Editing a minibinder against Legionella 8-oxo-dGTP diphosphatase

Target sequence: MKVAVAVIVDNDQRILITRRPAHASHGGMWEFPGGKLEEGEAADQALTREIDEEVGIQINKCSFLGEIDHQYPHRTVTLVVFLVDQFTGLATCRENQMDLCWVPFEQLSNYSFPEANYKIVQLLKAHASFSAEHSL

Starting binder: SLAEAQAIADRFSVEEAIRQIRALYQRVHLPEDRRLNRQVAEARQAGDPEGYRRALAAFQAFLASVRPLRQLMGALKEKRRQQDEEEDGGGQ

This is the structural model for those sequences.
Amino acid sequence: MKVAVAVIVDNDQRILITRRPAHASHGGMWEFPGGKLEEGEAADQALTREIDEEVGIQINKCSFLGEIDHQYPHRTVTLVVFLVDQFTGLATCRENQMDLCWVPFEQLSNYSFPEANYKIVQLLKAHASFSAEHSL
Amino acid sequence: SLAEAQAIADRFSVEEAIRQIRALYQRVHLPEDRRLNRQVAEARQAGDPEGYRRALAAFQAFLASVRPLRQLMGALKEKRRQQDEEEDGGGQ
Repeated sequence: MKVAVAVIVDNDQRILITRRPAHASHGGMWEFPGGKLEEGEAADQALTREIDEEVGIQINKCSFLGEIDHQYPHRTVTLVVFLVDQFTGLATCRENQMDLCWVPFEQLSNYSFPEANYKIVQLLKAHASFSAEHSL
Repeated sequence: SLAEAQAIADRFSVEEAIRQIRALYQRVHLPEDRRLNRQVAEARQAGDPEGYRRALAAFQAFLASVRPLRQLMGALKEKRRQQDEEEDGGGQ
């Protein structure tokens, strides 16, 4: 099963994260927005559709960052991760998210993510745009 | 309408309900959604504080008017996510 995931970066180098509904699985935790690929969809088509639906953003440009496999008890989920650095629209919570935030990359460690989403943070650390590190 | 969307959610698999409700939203609400979002963006770019306030208020009123339908879509997507993670036996 494949899930398209967006790392959306604004002009201030902040990354969009959304907060899961309190009553959902992992309720109150944060995540990168995205969704399952539907039948016949390419990953970038699923990304564009899900981001528009979930937060109201229209993607103008995205680039592939990588794939992350995450093993659940009965199946493997593949996260297909894209960098989105050109978009239009005001981001809003459209599908029961408790909140959304634009967060500098260095402050992502202050937020609780499901295990699979922490792997996305590691993928970002390896990317050229985020590889310039501050000291521990 | 919400009643129509709820009937779809009760009759179809989660996957099909999501597709049908998406089609409903795209047919009925998406043109106004796009227009209002564009008006907010245009007012912000023009540097018109009063125009931005009016455009934002109109967009927020529209979003409030479709919120039950959007909440239903969100709930269906969460149900699909839980089914895909497959916790048999109804949880702990």

Every structure and binding outcome here was computed, and none was measured experimentally.

1. Against the starting design, the binder edits Arg70→Phe and Asp84→Arg ranked far lower for predicted binding. In helix 3, Arg70 had hydrogen-bonded to the backbone of target Glu53, and Asp84 had formed a salt bridge with target Lys36. Phenylalanine cannot donate that bond and arginine could repel the lysine, but the variant could not be placed reliably, so both explanations are inferences.

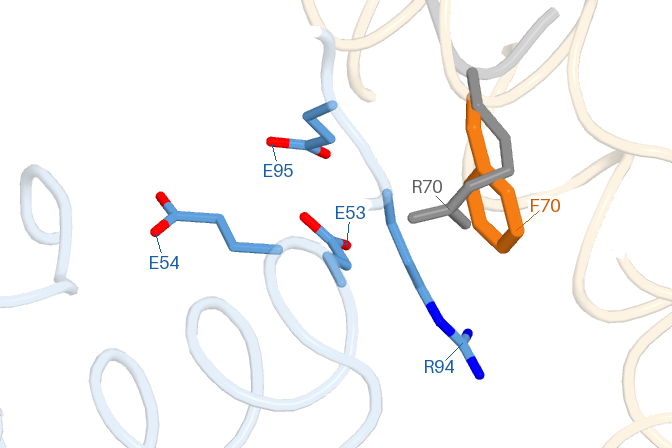
Arg70→Phe near target Glu53, Arg94 and Glu95, with the old side chain gray, the new one orange and target residues blue. Throughout, dashed lines are the polar contacts of just the one model drawn; the text counts only contacts that most of the models share.

2. The predicted outcome of Arg70→Met with Met73→Asn was a loss of binding. Asn73 gained a hydrogen bond to target Glu95, which the old methionine had only grazed. Met70 lay against target Arg94 but gave up the bond to the Glu53 backbone, which may have outweighed that gain.

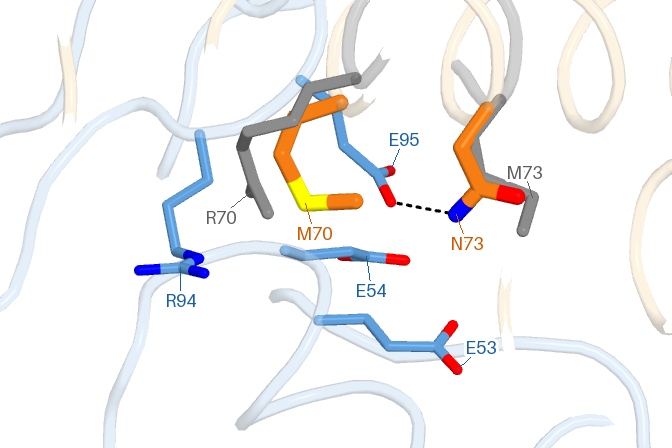
Arg70→Met and Met73→Asn near target Glu53, Arg94 and Glu95.

3. The model said Arg70→Trp, Gln71→His and Asp84→Trp weakened the interface. His71 kept the contacts with target Asn96. Trp70 rested on target Glu53 and Arg94, and Trp84 on target Met1, Val3 and Arg75, but the Glu53 hydrogen bond and Lys36 salt bridge were gone. Bulk seemed a poor substitute for polar pairing.

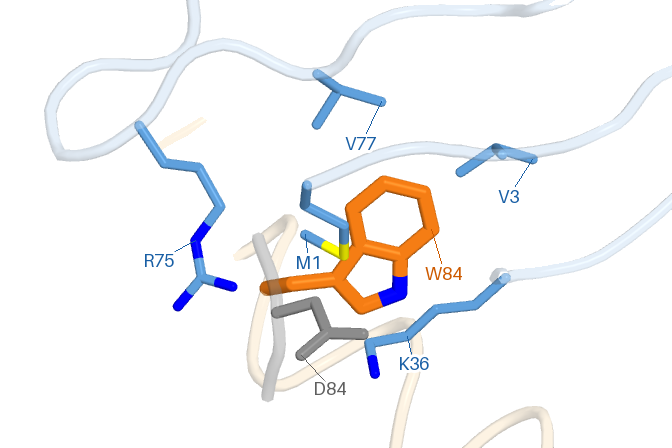
Asp84→Trp near target Met1, Val3, Lys36 and Arg75.

4. Benchmarked against the best design so far, still the original, Gly90→Gln ranked about equally for predicted binding and was not kept. Neither residue made a lasting target contact from this position in the binder's tail.

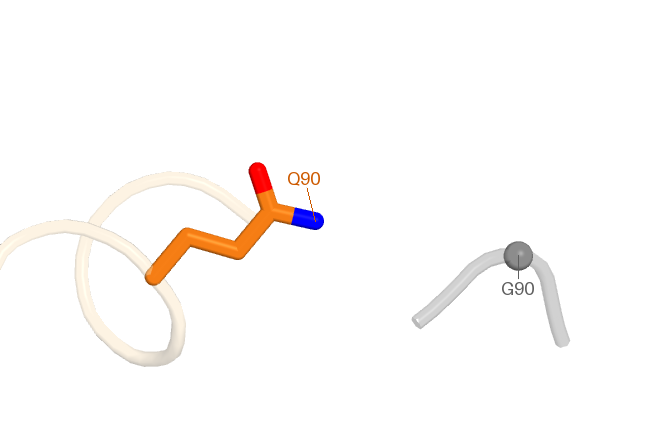
Gly90→Gln, with the old binder laid onto the new pose and no target residue close enough to draw.

5. Met73→His, Asp88→Thr and Gly91→Gln brought a predicted gain in binding and were carried forward. His73 hydrogen-bonded to target Glu95, and Thr88 settled against target Arg75, where the aspartate had found no steady partner. Gln91 stayed free. Binder Leu63 and Arg70 also gained packing against target Arg94 and Glu95, respectively. No single edit could be credited.

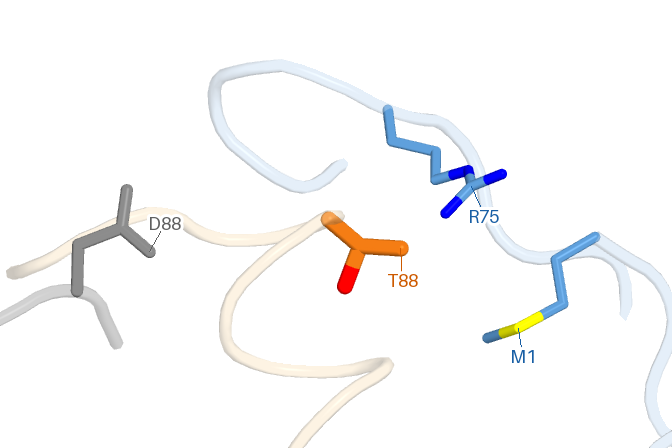
Asp88→Thr near target Met1 and Arg75, with the old binder laid onto the new pose.

6. In the model, Arg22→Phe, Arg81→Gly and Asp84→Glu weakened the interface severely, leaving no dependable complex to inspect. From helix 2, Arg22 had formed salt bridges with target Glu38 and Glu53, which phenylalanine cannot do. Glycine removed the side chain lying against target Arg20 and may have loosened helix 3, while glutamate lengthened the partner of target Lys36.

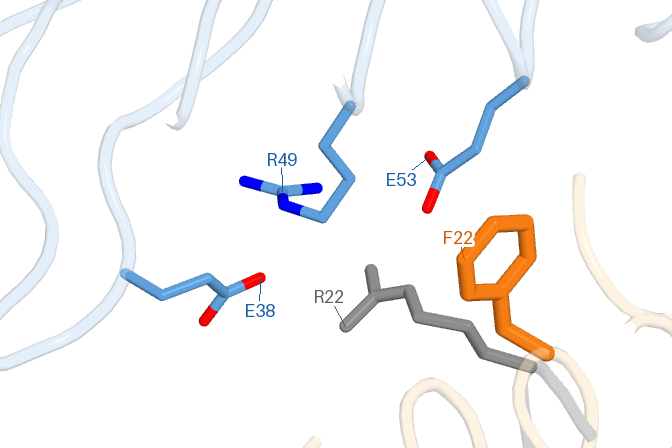
Arg22→Phe near target Glu38, Arg49 and Glu53.

7. Compared with the best design so far, Arg22→Lys, Leu56→Arg and Gln91→Glu ranked far lower for predicted binding. Lysine kept the charge, but perhaps could not span target Glu38 and Glu53 as arginine had. The other edits put charges beside target Leu90 and in the free tail. With the binding pose uncertain, the cause stayed unresolved.

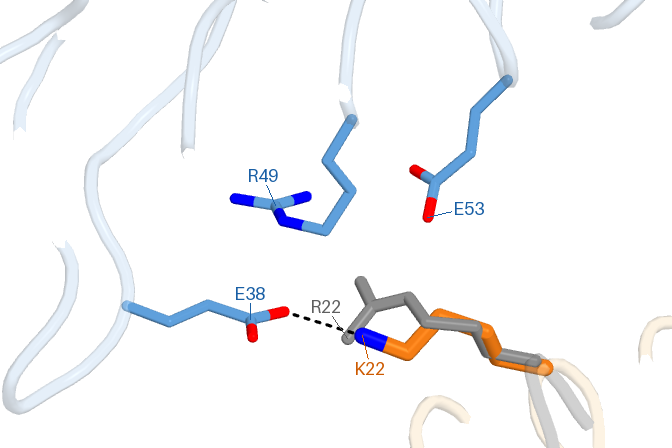
Arg22→Lys near target Glu38, Arg49 and Glu53.

8. The computed outcome of Asp33→Thr, Arg70→Lys and Glu85→Gln was a large loss of binding. Lys70 preserved the bond to the target's Glu53 backbone and the salt bridge to Glu95. Thr33, however, lost the salt bridge to target Arg94, binder Tyr25 let go of that same arginine, and Gln85 no longer hydrogen-bonded to target Ser25. Releasing Arg94 plausibly contributed.

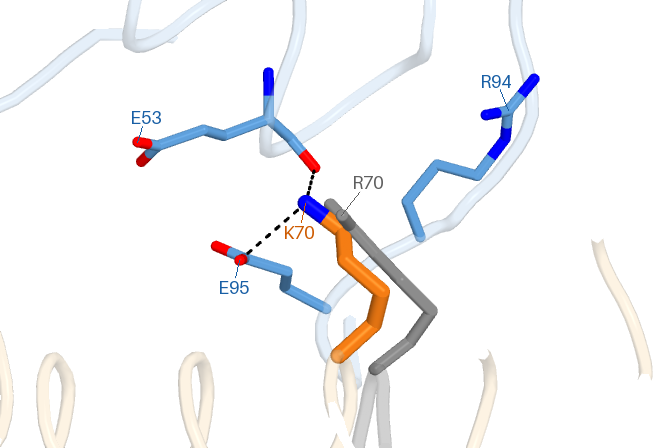
Arg70→Lys near target Glu53, Arg94 and Glu95.

9. The model said Asp33→Glu alone weakened the interface. The salt bridge to target Arg94 survived, but binder Leu63 lost its packing on that residue, and binder Arg70 shifted its packing from target Glu95 to Arg94. The longer acid probably disturbed the neighbouring fit, suggesting that reach mattered as well as charge.

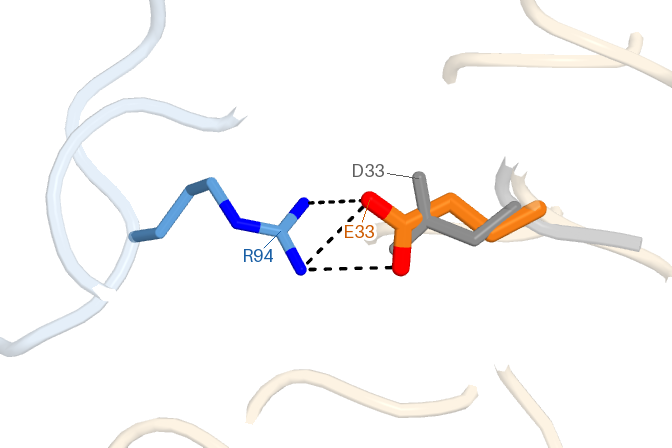
Asp33→Glu beside target Arg94.

10. Leu69→Ile ranked about level with the best design so far for predicted binding and was set aside. Neither isomer engaged the target consistently from this helix 3 position. A new backbone hydrogen bond between binder Asp84 and target Arg75 brought no evident benefit.

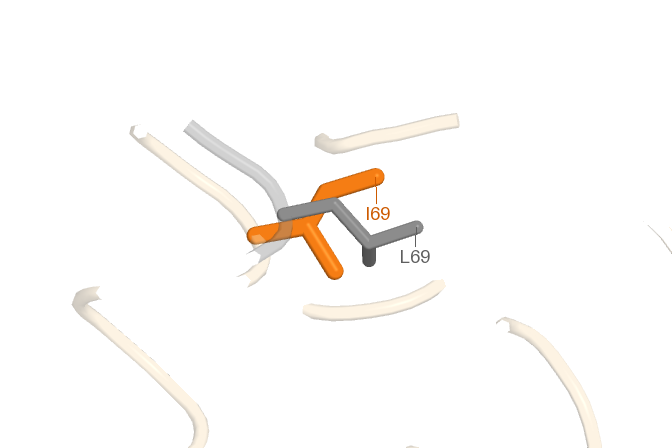
Leu69→Ile, with no target residue close enough to draw.

11. The predicted outcome of Lys77→Arg with Thr88→Asp was a large loss of binding. Lys77 had paired with target Glu50, Glu53 and Glu95; arginine exchanged Glu53 for Glu54. Asp88 only brushed target Arg75, despite its complementary charge, where threonine had fitted closely. Either change could have been costly.

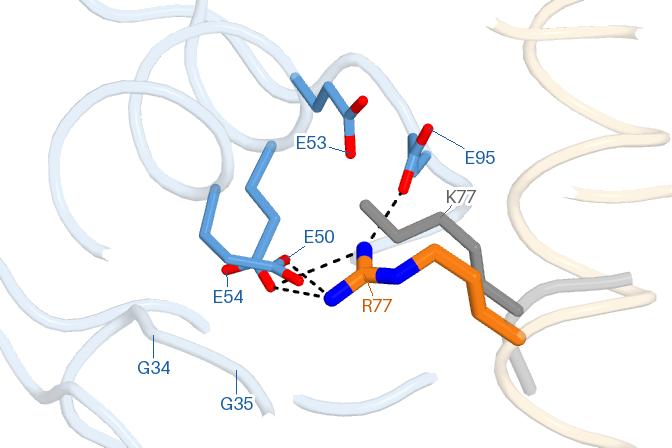
Lys77→Arg near target Glu50, Glu53, Glu54 and Glu95.

12. In the model, Glu78→Ser weakened the interface. The glutamate had formed a salt bridge with target Arg20 and lain against Ala24. Serine, short and neutral, did neither, and binder Gln71 also lost its packing against target Asn96. This position appeared to need a long, acidic side chain.

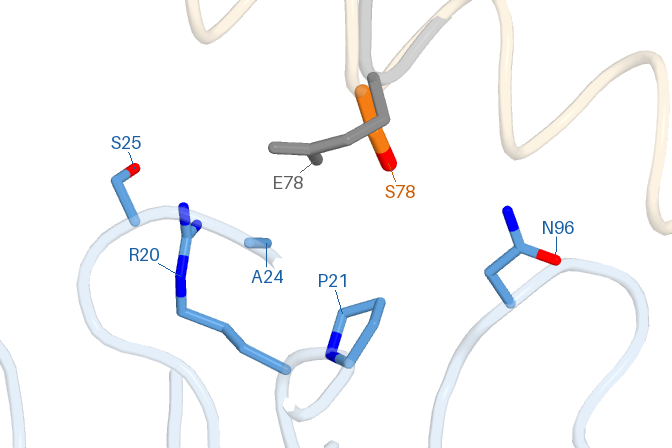
Glu78→Ser near target Arg20, Ala24 and Asn96.

13. Benchmarked against the best design so far, Gly90→Gln ranked higher for predicted binding and was kept. The glutamine lay against target Tyr72, and binder Thr88 gained a backbone-to-backbone hydrogen bond with target His74. The same edit had made no real difference in step 4, so the edits from step 5 may have positioned the tail to use it.

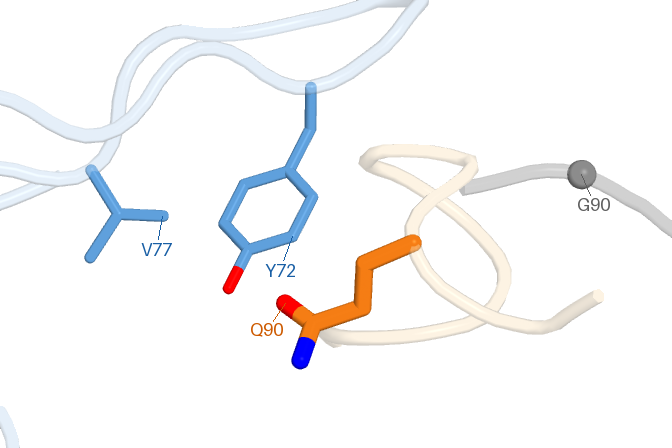
Gly90→Gln near target Tyr72 and Val77, with the old binder laid onto the new pose.

14. Arg70→Lys with Lys77→Ile produced a large predicted loss of binding. Lys70 again retained the main polar contacts, whereas Ile77 lost the salt bridges to target Glu50, Glu53 and Glu95. Leaving that acidic cluster facing a hydrocarbon seemed the likelier cause, although Lys70 was never tested alone.

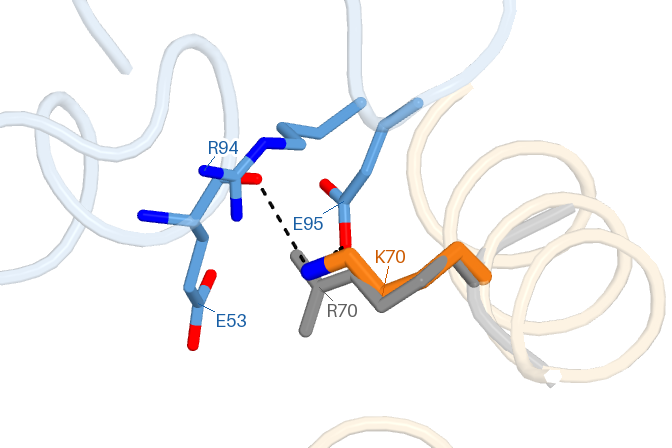
Arg70→Lys near target Glu53, Arg94 and Glu95.

15. The model said Gly74→Gln weakened the interface greatly. The glycine had sat at the edge of contact with target Glu95 and Asn96. Glutamine pressed against Glu95, while binder Arg70 lost its salt bridge and packing there, and binder Leu63 came away from target Arg94. Glycine had probably left room for this target loop to approach helix 3.

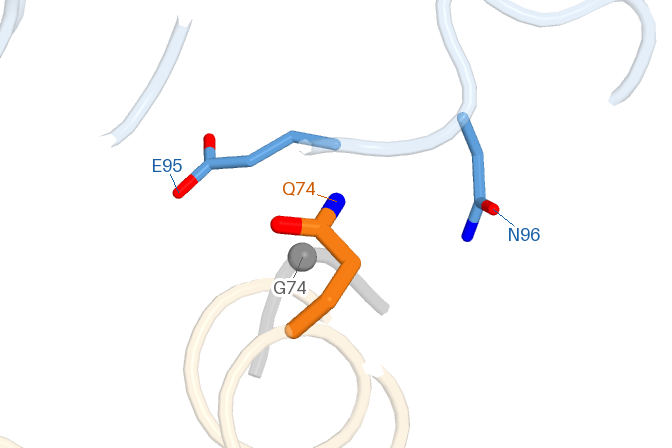
Gly74→Gln near target Glu95 and Asn96.

16. Against the best design so far, Ala75→Val with Glu78→Ala ranked lower for predicted binding. Valine, like the alanine it replaced, only skimmed target Asn96. Ala78 lost the contacts with target Arg20 and Ala24, echoing step 12. Binder Glu85 took up a salt bridge to Arg20, apparently without making good the loss.

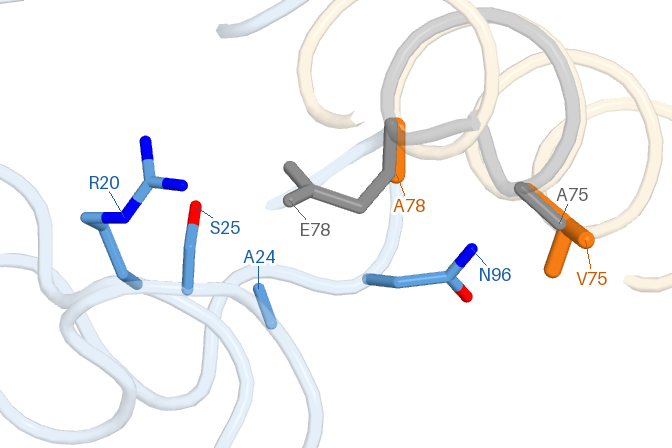
Glu78→Ala and Ala75→Val near target Arg20, Ala24, Ser25 and Asn96.

17. The predicted outcome of Val40→Ala with Ala58→Ile was a gain in binding, and both were carried forward. Ala40 largely withdrew from target Leu90, and its helix 2 neighbour Ala41 came into contact with it instead. The smaller residue may have let the helix seat better. Ile58 made no steady target contact, but an indirect contribution could not be excluded.

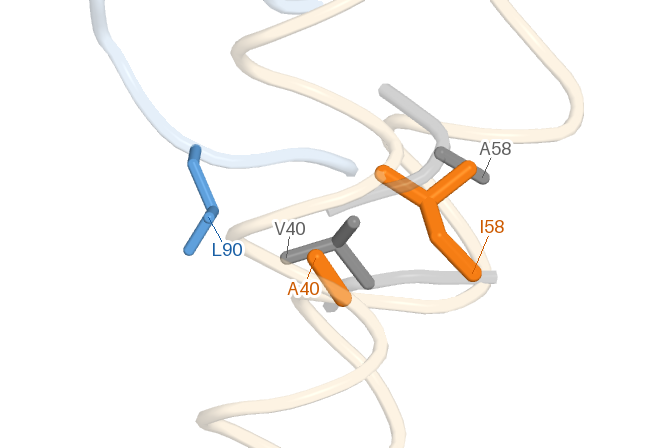
Val40→Ala and Ala58→Ile, with target Leu90.

18. In the model, Arg80→Leu with Glu87→Gln left the interface about as strong, and the pair was not adopted. Leu80 lost a salt bridge to target Glu38 but also shed a close like charge with target Arg49. Gln87 replaced a salt bridge to target Arg75 with a hydrogen bond. These trades may have roughly cancelled.

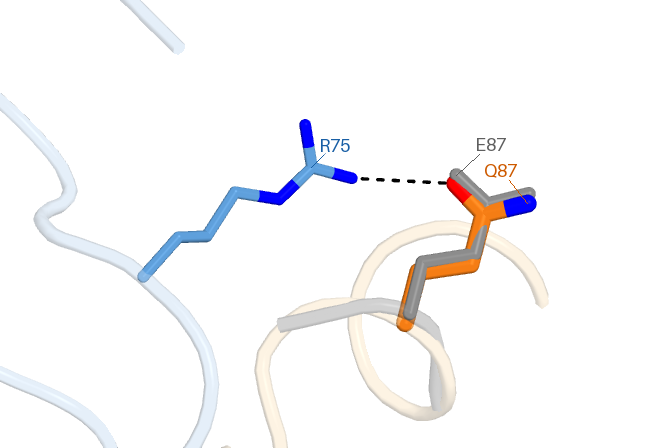
Glu87→Gln beside target Arg75.

19. Ala41→Ser ranked about equally with the best design so far for predicted binding and was not kept. Serine lay against target Gly89 and Leu90 as alanine had, suggesting that either small side chain fitted.

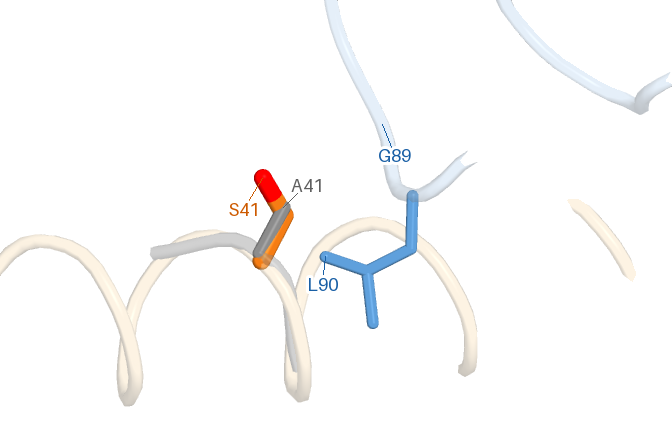
Ala41→Ser beside target Gly89 and Leu90.

The best design overall came from step 17 and carried Val40→Ala, Ala58→Ile, Met73→His, Asp88→Thr, Gly90→Gln and Gly91→Gln. Its predicted binding ranked far above the start, and its interface was modelled with confidence.

Final binder: SLAEAQAIADRFSVEEAIRQIRALYQRVHLPEDRRLNRQAAEARQAGDPEGYRRALAIFQAFLASVRPLRQLHGALKEKRRQQDEEETGQQQ

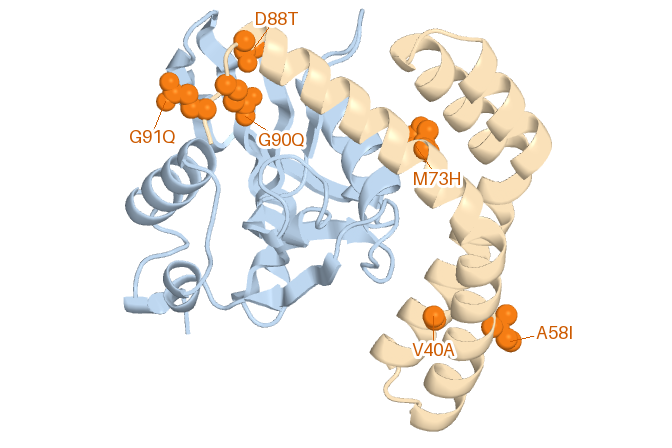
The whole final complex, target pale blue and binder pale orange, with side chains that differ from the start as orange spheres.

The predictions favored a binder that met the target's acidic patch of Glu38, Glu50, Glu53 and Glu95 with Arg22, Arg70 and Lys77, with His73 adding a hydrogen bond. Edits at the basic positions always came with others, so their individual importance remained inferred. Single edits gave firmer support to a short acid at binder position 33 for target Arg94, glutamate at 78 for target Arg20, and glycine at 74 beside target Glu95. Every variant that replaced binder Asp84, the partner of target Lys36, also ranked lower.

At the edges, the predictions favored small residues at binder positions 40 and 41 near target Leu90, threonine at 88 against target Arg75 and, with the step 5 edits in place, glutamine at 90 against target Tyr72. They argued against trading the central charged residues for hydrophobic ones, crowding the target's Arg94–Asn96 loop, or assuming that a replacement of the same charge would fit as well.